Scientist: The target is a carboxymuconolactone decarboxylase from Hyphomicrobiales: MANPTYLRFIDNNPDSAAAFKALVAEVTKAGALDAKTKQLIFLACTAVSGYGDGLIAHIDKILAAGGTPDEIRETLAVTIPVAGVMPVLKVYDAVEDHLAKLQA

The starting binder is an antibody Fv, numbered sequentially along each chain: VH: EVQLVQSGAEVKKPGESLKISCKGSGYKSKSDIWGWVRQMPGEGLEWLGIIISSSDATKYSPSFQGQVTISVDKSINTAYLHWSSLKASDTAMYFCARLRNLGFVKRGMDLLFDPWGQGTLVTVSS VL: EIQMTQSPSTLSASVGDRVTITCRASQSISNYLAWYQQKPGKAPKLLIYKASNLQSGVPSRFSASGSGTEFTLTISGLQPDDFATYYCQQSYGTNWAFGQGTKVEIK

The two are predicted to dock like this:
């Protein structure tokens, strides 16, 4: 689900949105890091920044790229020594609930 | 019971755009995964790609990356397959399917195609 | 990426026959393998999941086995409704590939 605030931002700021989308496209291309690794980094940064609403998109992109729930959980845990546990705890239920919903 | 109804057959010329649809009815999952499969005349099944409706995250088969776009409109429970410029080699039967995730494997999701739409025949000829 | 190869491509059989179709994976896929049946002009139908489990509503004359790289689908006592093309599909990696198909024809 797209974040309603993000959608409002891009709708009202078309030139900035276009530049932002171009940057995202460039940094997510295949390079020294594969697509899965880049999405795991996005997940970590999103969690630590407190931007919980964007996490679902990164979880889905990780899984589609061949990532696993254990890689997602480990990525979140790796942030704790630097950023503390509270950012992880704030999003943890949303992460686990989403993983459960994807499993039929 | 979930059912998938696809849009009707199409006859097109090379260079034209096309968007075909797949509408779901019956029980509706909050985190649906949709897929598209191609079958060229007299040939086997080739998966094209999947989309996870919760985020619109996609994964395309390497053979089709950049050639088609998969999208979903959750408000009407409908998935789409879109060509910006058709080629004669796009002539085929196209199936949509829901993907059932049986669990997580070392390299992602254990996905099965069930149920399937009835298919949409696309004919591209000059 | 994981490639799936079926054999034979075509087989001819009579009602009542026992037929066996083989699917080979280019690398181990454990038991993450499904089988589908497709009749001409129709959508495929799921028969078997996780190498050996019958999907609900599939007749017991269908059975399947295998793990790793080699898998088989067996129809014991072939019926007129079973003349169709059969596909295997790996569900282990992110390229959920199908085999090329095996057509079962009436003799």
């Amino acid at each position: 689900m797209a974040n309603p605030t993000y959608l409002r931002f891009i709708d009202n700021n078309p030139d900035s949105a276009a530049a932002f989308k171009a940057l995202v496209a460039e940094v997510t291309k295949a390079g020294a890091l594969d697509a899965k690794t880049k999405q795991l980094i996005f997940l970590a940064c999103t969690a630590v920044s407190g931007y919980g609403d964007g996490l679902i998109a990164h979880i889905d992109k990780i899984l589609a790229a061949g990532g696993t729930p254990d890689e997602i959980r480990e990525t979140l845990a790796v942030t704790i020594p630097v950023a503390g546990v509270m950012p992880v705890l704030k999003v943890y239920d949303a992460v686990e609930d989403h993983l459960a919903k994807l499993q039929a | 019971e979930v059912q998938l109804v696809q849009s009707g057959a199409e006859v097109k010329k090379p260079g034209e755009s096309l968007k075909i649809s797949c509408k779901g009815s019956g029980y509706k999952s909050k985190s649906d995964i949709w897929g598209w499969v191609r079958q060229m005349p007299g040939e086997g099944l080739e998966w094209l790609g999947i989309i996870i409706s919760s985020s619109d995250a996609t994964k395309y088969s390497p053979s089709f990356q950049g050639q088609v776009t998969i999208s979903v409109d959750k408000s009407i429970n409908t998935a789409y397959l879109h060509w910006s410029s058709l080629k004669a080699s796009d002539t085929a039967m196209y199936f949509c399917a829901r993907l059932r995730n049986l669990g997580f494997v070392k390299r992602g999701m254990d996905l099965l195609f069930d149920p399937w739409g009835q298919g949409t025949l696309v004919t591209v000829s000059s | 990426e994981i490639q799936m190869t079926q054999s034979p491509s075509t087989l001819s059989a009579s009602v009542g026959d026992r037929v066996t179709i083989t699917c080979r994976a280019s690398q181990s896929i454990s038991n993450y393998l499904a089988w589908y049946q497709q009749k001409p002009g129709k959508a495929p139908k799921l028969l078997i999941y996780k190498a050996s489990n019958l999907q609900s509503g599939v007749p017991s004359r269908f059975s399947a086995s295998g793990s790793g790289t080699e898998f088989t689908l067996t129809i014991s006592g072939l019926q007129p409704d079973d003349f169709a093309t059969y596909y295997c599909q790996q569900s282990y990696g992110t390229n959920w590939a199908f085999g090329q198909g095996t057509k079962v024809e009436i003799k």

Where does it sit?

Colleague: On a mostly helical site, spanning target I56 to P69 and H98 to Q103, plus M1. Heavy CDR-H2 lies against target A57, D60, K61 and A64, while CDR-H3 reaches target L63, P69 and the C-terminal residues. No binder here has been made or assayed; the structures and binding effects are all predictions.

Scientist: What happens with heavy S31E + S55D, written heavy S31->E + S55->D?

Colleague: Predicted affinity falls sharply. Heavy S31, in CDR-H1, rests against target K101, and heavy S55 touches target A57 and hydrogen-bonds to D60. The mutant has no reliable pose, but an aspartate beside D60 would plausibly be repelled.

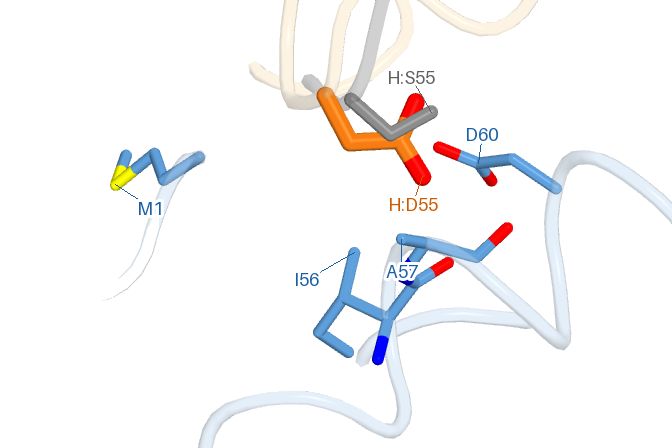
Heavy S55->D overlaid on the parent's pose near target A57 and D60, with the old side chain gray, the new one orange and target residues blue. In every panel, a dashed line is a polar contact in that particular model; a bond that most other predictions lack is treated as absent in the text.

Scientist: And heavy S54->F + S55->V?

Colleague: Again, a large fall in predicted affinity. Both CDR-H2 serines hydrogen-bond to target D60, and heavy S54 also makes a backbone bond with target M1. The mutant cannot be placed confidently, though neither hydrophobic side chain could bond to that carboxylate.

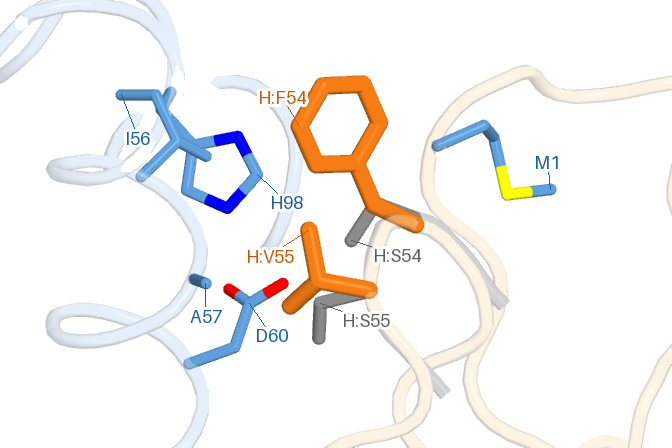
Heavy S54->F + S55->V with target M1, A57, D60 and H98.

Scientist: What about heavy I33->L + I52->G?

Colleague: Predicted affinity drops steeply. Heavy I33 only grazes target L102, whereas heavy I52 lies against target D60. Glycine would remove that side-chain packing, although no dependable pose confirms the cause.

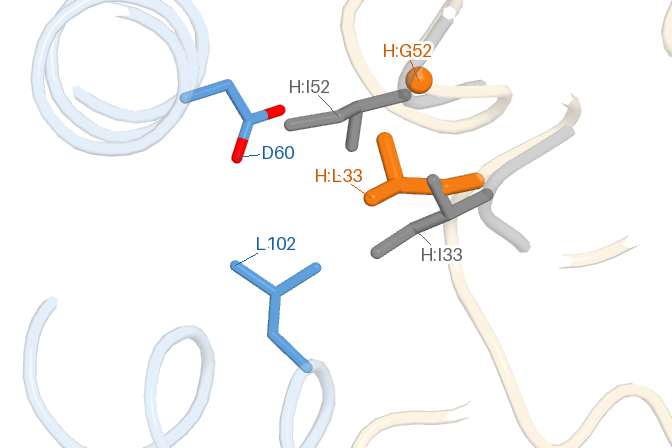
Heavy I33->L + I52->G on the parent's pose, near target D60 and L102.

Scientist: How does heavy S31->K + N101->S fare?

Colleague: Its predicted affinity falls. Heavy N101, in CDR-H3, contacts target L102 and Q103 and hydrogen-bonds to the backbones of L102 and A104. The new contacts are uncertain, but serine offers less packing surface, and a lysine at heavy 31 might repel target K101.

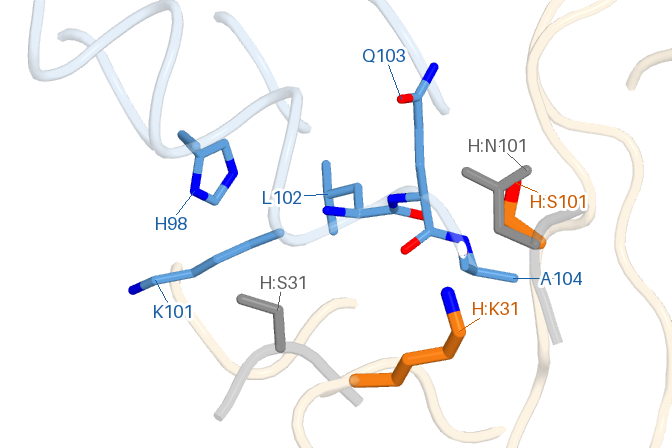
Heavy S31->K + N101->S with target K101, L102, Q103 and A104.

Scientist: Heavy S54->R + light T94->R?

Colleague: Predicted affinity is essentially unchanged. Heavy R54 gives up the bonds to target M1 and D60 and leans on H98, close to the like charge of K101. In CDR-L3, light R94 packs against target A65 and G66, which threonine only brushes. Gains and losses may cancel, and the starting design remains the parent.

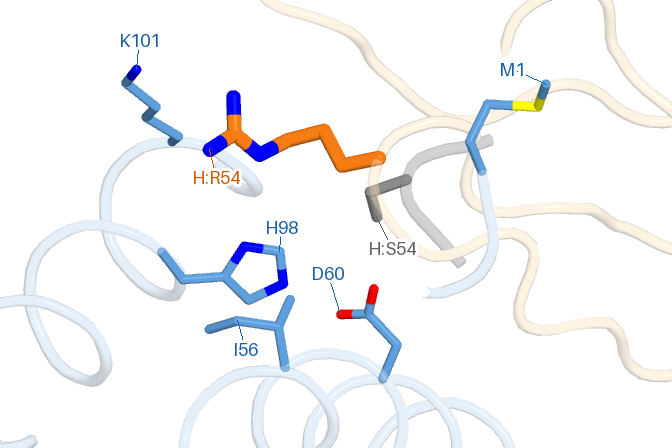
Heavy S54->R among target M1, D60, H98 and K101.

Scientist: What does heavy S31->G + S55->G do?

Colleague: Predicted affinity rises, and this mutant becomes the parent. Heavy G31 now hardly reaches target K101. Heavy G55 loses the serine's packing on target A57 and D60, but hydrogen-bonds to D60 through its backbone. Glycine may let the loop settle around the carboxylate, though either substitution could account for the gain.

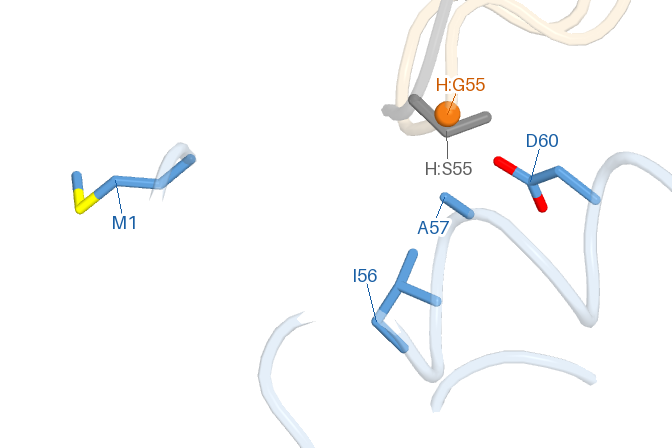
Heavy S55->G beside target I56, A57 and D60.

Scientist: On that parent, heavy S54->I + M109->A?

Colleague: There is a steep fall in predicted affinity. Heavy S54 bonds to target D60, and heavy M109, in CDR-H3, packs against target L63. No convincing pose emerges, but isoleucine lacks the hydroxyl and alanine is probably too short to reach the leucine.

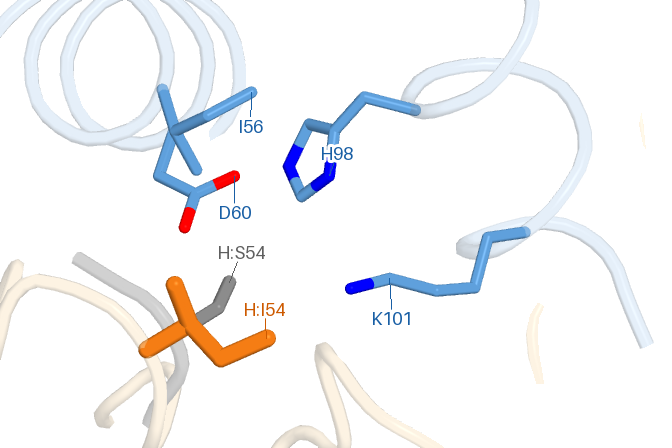
Heavy S54->I on the parent's pose, near target D60, H98 and K101.

Scientist: And heavy N101->L + F104->Y?

Colleague: This one raises predicted affinity and takes over as parent. Heavy L101 loses the asparagine's hydrogen bonds but still lies against target L102 and Q103. Heavy Y104 keeps the phenylalanine's contacts with target L63 and P69, adds L99 and Q103, and hydrogen-bonds to the L99 backbone. The backbone of heavy L102 also gains a bond to target Q103.

Tyrosine seems suited to this spot, with a ring for the hydrophobic side chains and a hydroxyl for the backbone, but its share of the gain cannot be separated from the leucine's.

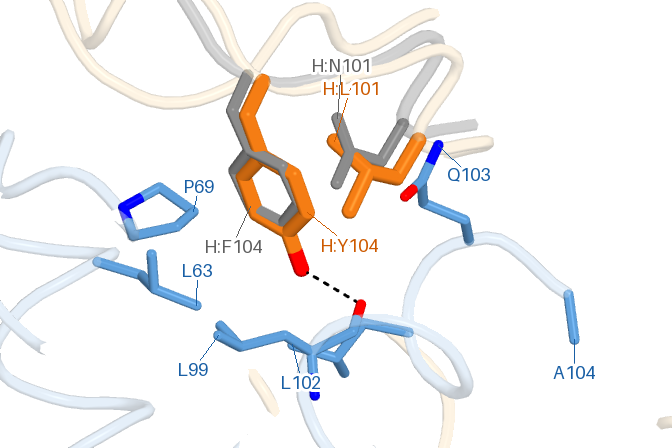
Heavy N101->L + F104->Y with target L63, P69, L99, L102 and Q103.

Scientist: What about heavy A57->K + light T94->Y?

Colleague: Predicted affinity falls a long way. Heavy A57 nestles against target D60 and K61, while light T94 skims target L63 to G66. The mutant's placement is unresolved; lysine could crowd the helix or repel K61, and the tyrosine may also fit poorly.

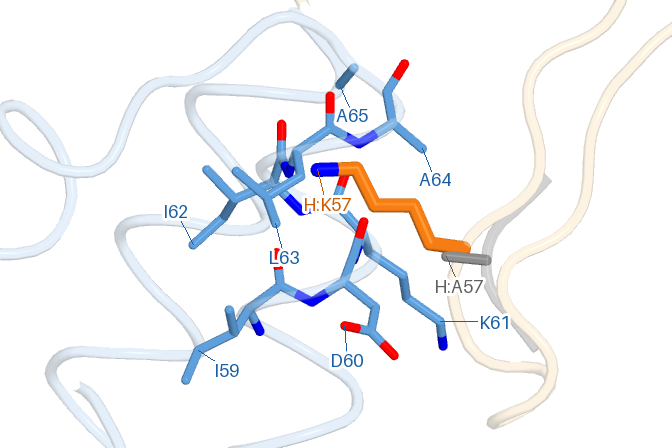
Heavy A57->K on the parent's pose, beside target D60, K61 and A64.

Scientist: Heavy S54->T + G108->Q?

Colleague: Down goes predicted affinity, by a wide margin. Heavy T54 keeps the bond to target D60 and adds contact with H98. In CDR-H3, heavy G108 skims target G66 to T68, whereas glutamine brushes only G66. Elsewhere, heavy Y104 loses its packing and hydrogen bond with target L99, heavy K59 leaves target A64, and heavy R107 comes near the like-charged target K36. The substitutions appear to shift the wider interface.

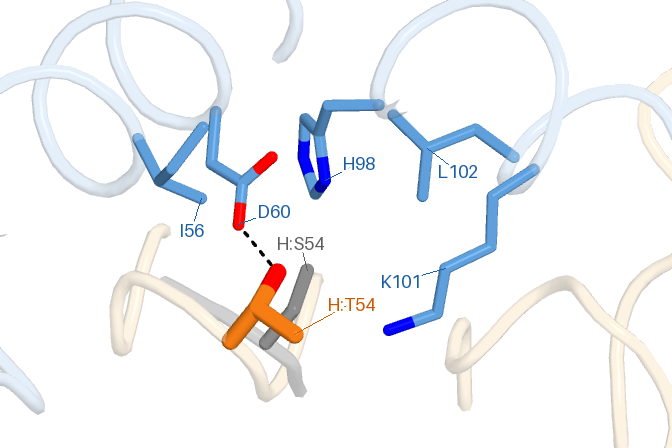
Heavy S54->T with target I56, D60 and H98.

Scientist: How about heavy I52->L + K59->A?

Colleague: Predicted affinity is much lower, with no trustworthy pose. In the parent, these CDR-H2 residues pack against target D60 and A64, respectively. Leucine branches differently from isoleucine and alanine lacks lysine's reach, so either contact could suffer.

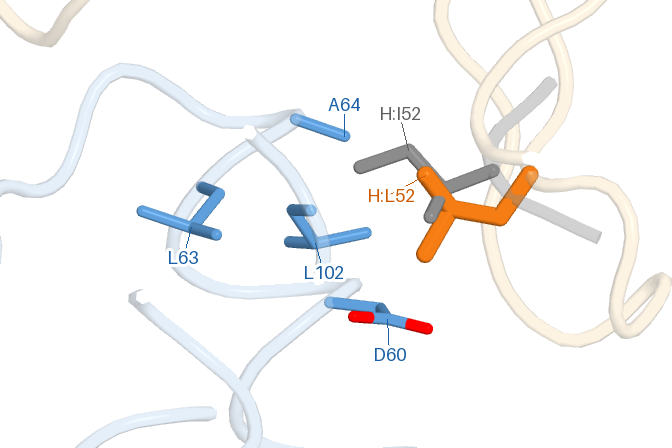
Heavy I52->L on the parent's pose, near target D60, L63 and A64.

Scientist: And heavy G108->D + light T94->E?

Colleague: The pair sharply lowers predicted affinity. Both original residues lightly touch the region around target G66, and the mutant has no clear pose. That stretch offers no positive side chain to pair with an acid, and heavy 108 may need glycine's flexibility.

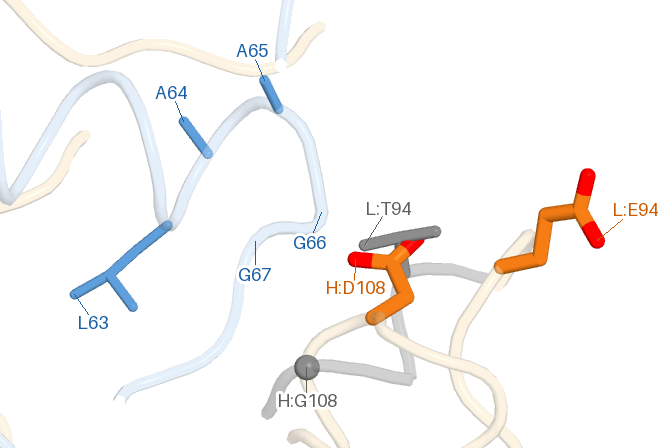
Heavy G108->D + light T94->E beside target L63 to G67.

Scientist: What comes of heavy G55->Y + T58->H?

Colleague: A large fall in predicted affinity. Heavy G55 has its backbone bonded to target D60, and heavy T58 just grazes target A64. The new arrangement is uncertain, but a bulky ring at heavy 55 could disrupt that close approach.

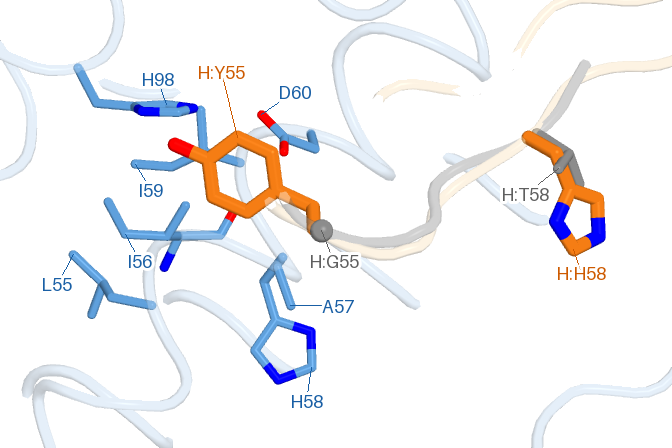
Heavy G55->Y + T58->H on the parent's pose, near target I56, A57 and D60.

Scientist: Heavy Y104->P + K106->R?

Colleague: Predicted affinity plunges, and the model cannot settle on a pose. Heavy K106 makes only glancing contact with target T68, so the likelier cause is proline. It removes the ring and hydroxyl that engage target L63, P69, L99 and Q103, and it constrains the loop.

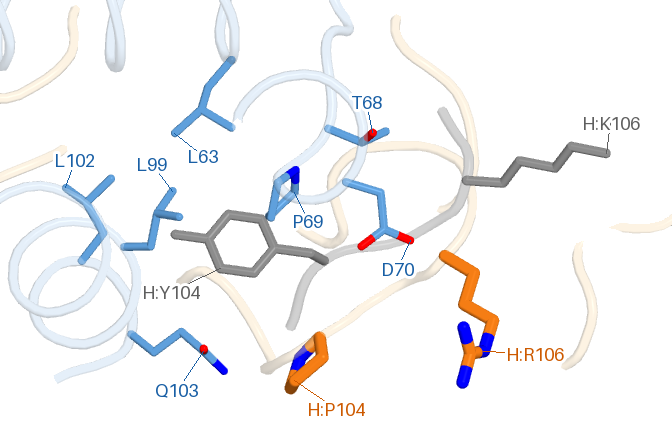
Heavy Y104->P + K106->R on the parent's pose, with target L63, T68, P69 and L99.

Scientist: What about heavy G103->V + M109->K?

Colleague: Here predicted affinity falls heavily. Heavy G103 scarcely meets target Q103, while heavy M109 rests on target L63. With no secure pose, I can only infer that lysine's charge suits the leucine poorly, or that valine strains CDR-H3.

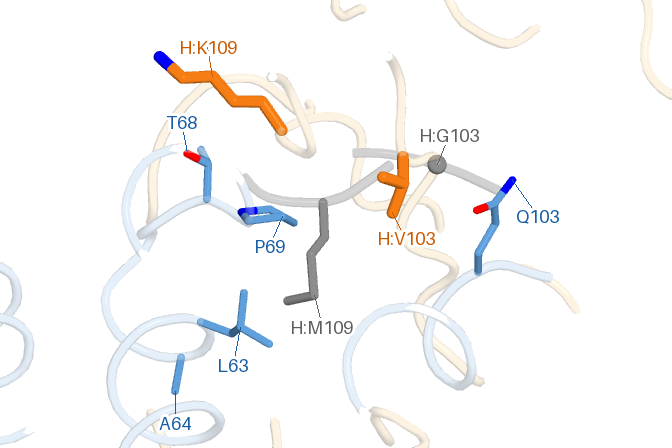
Heavy G103->V + M109->K with target L63, P69 and Q103.

Scientist: And heavy S54->N + R107->A?

Colleague: Predicted affinity falls. Heavy N54 touches target M1 instead of bonding to D60, while heavy A107 brushes target G66 just as the arginine does. The lost bond may contribute, but the earlier mutant with heavy R54 loses it without a net cost, so the contacts do not fully explain this.

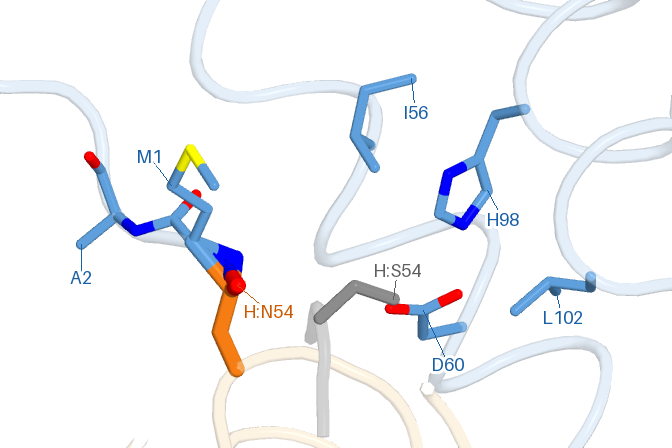
Heavy S54->N among target M1, D60 and H98.

Scientist: How does heavy Y104->I + G108->R turn out?

Colleague: Its predicted affinity is far below the parent's, and its pose is undetermined. Isoleucine is hydrophobic, but lacks tyrosine's broad ring and the hydroxyl for the target L99 backbone. Arginine also puts bulk where heavy G108 skims target G66 to T68.

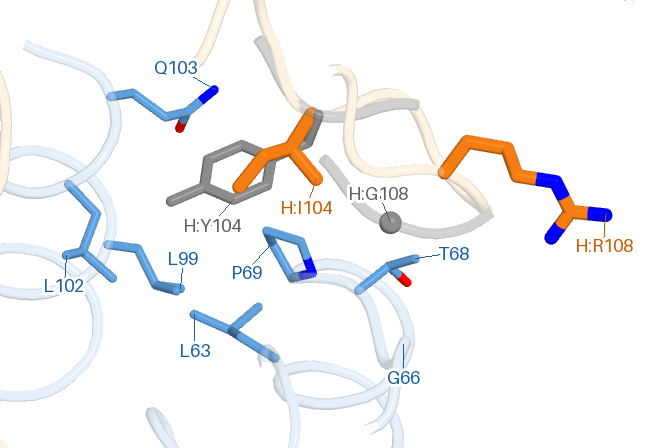
Heavy Y104->I + G108->R with target L63, G66, P69 and L99.

Scientist: Which design comes out best overall?

Colleague: The one carrying heavy S31->G + S55->G + N101->L + F104->Y. Its predicted affinity is far above the starting design's, though confidence in the modelled interface is only moderate.

Its sequence is: VH: EVQLVQSGAEVKKPGESLKISCKGSGYKSKGDIWGWVRQMPGEGLEWLGIIISSGDATKYSPSFQGQVTISVDKSINTAYLHWSSLKASDTAMYFCARLRLLGYVKRGMDLLFDPWGQGTLVTVSS VL: EIQMTQSPSTLSASVGDRVTITCRASQSISNYLAWYQQKPGKAPKLLIYKASNLQSGVPSRFSASGSGTEFTLTISGLQPDDFATYYCQQSYGTNWAFGQGTKVEIK

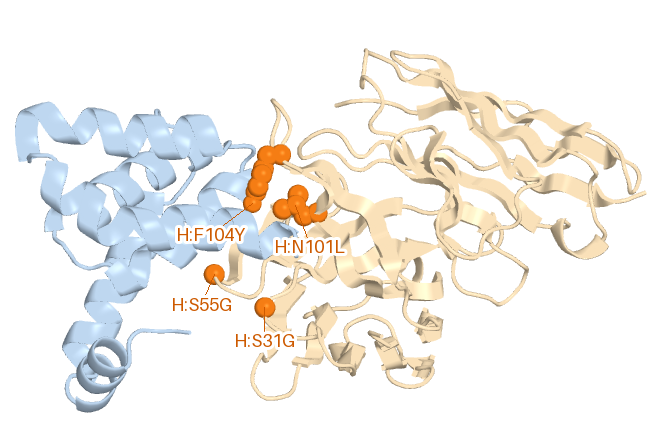
The final complex, with the target pale blue, the binder pale orange and side chains that differ from the start as orange spheres.

Scientist: So what does this target want from a binder?

Colleague: The predictions favor two anchors on the heavy chain. CDR-H2 surrounds target D60, with hydrogen bonds from the S54 hydroxyl and G55 backbone, packing from I52 and a small A57, and K59 reaching target A64. CDR-H3 covers the hydrophobic patch, with M109 on target L63, L101 against target L102 and Q103, and Y104 spanning target L63, P69 and L99 while bonding to the L99 backbone. Glycine is also favored at heavy 31 and 108.

Since the substitutions come in pairs, individual preferences are inferences. The predictions argue against acidic or bulky residues at heavy 55, hydrophobic ones at 54, charges at 31, and larger side chains at 108. They also discourage reshaping heavy I52, shortening or charging M109, and giving up the aromatic ring at 104.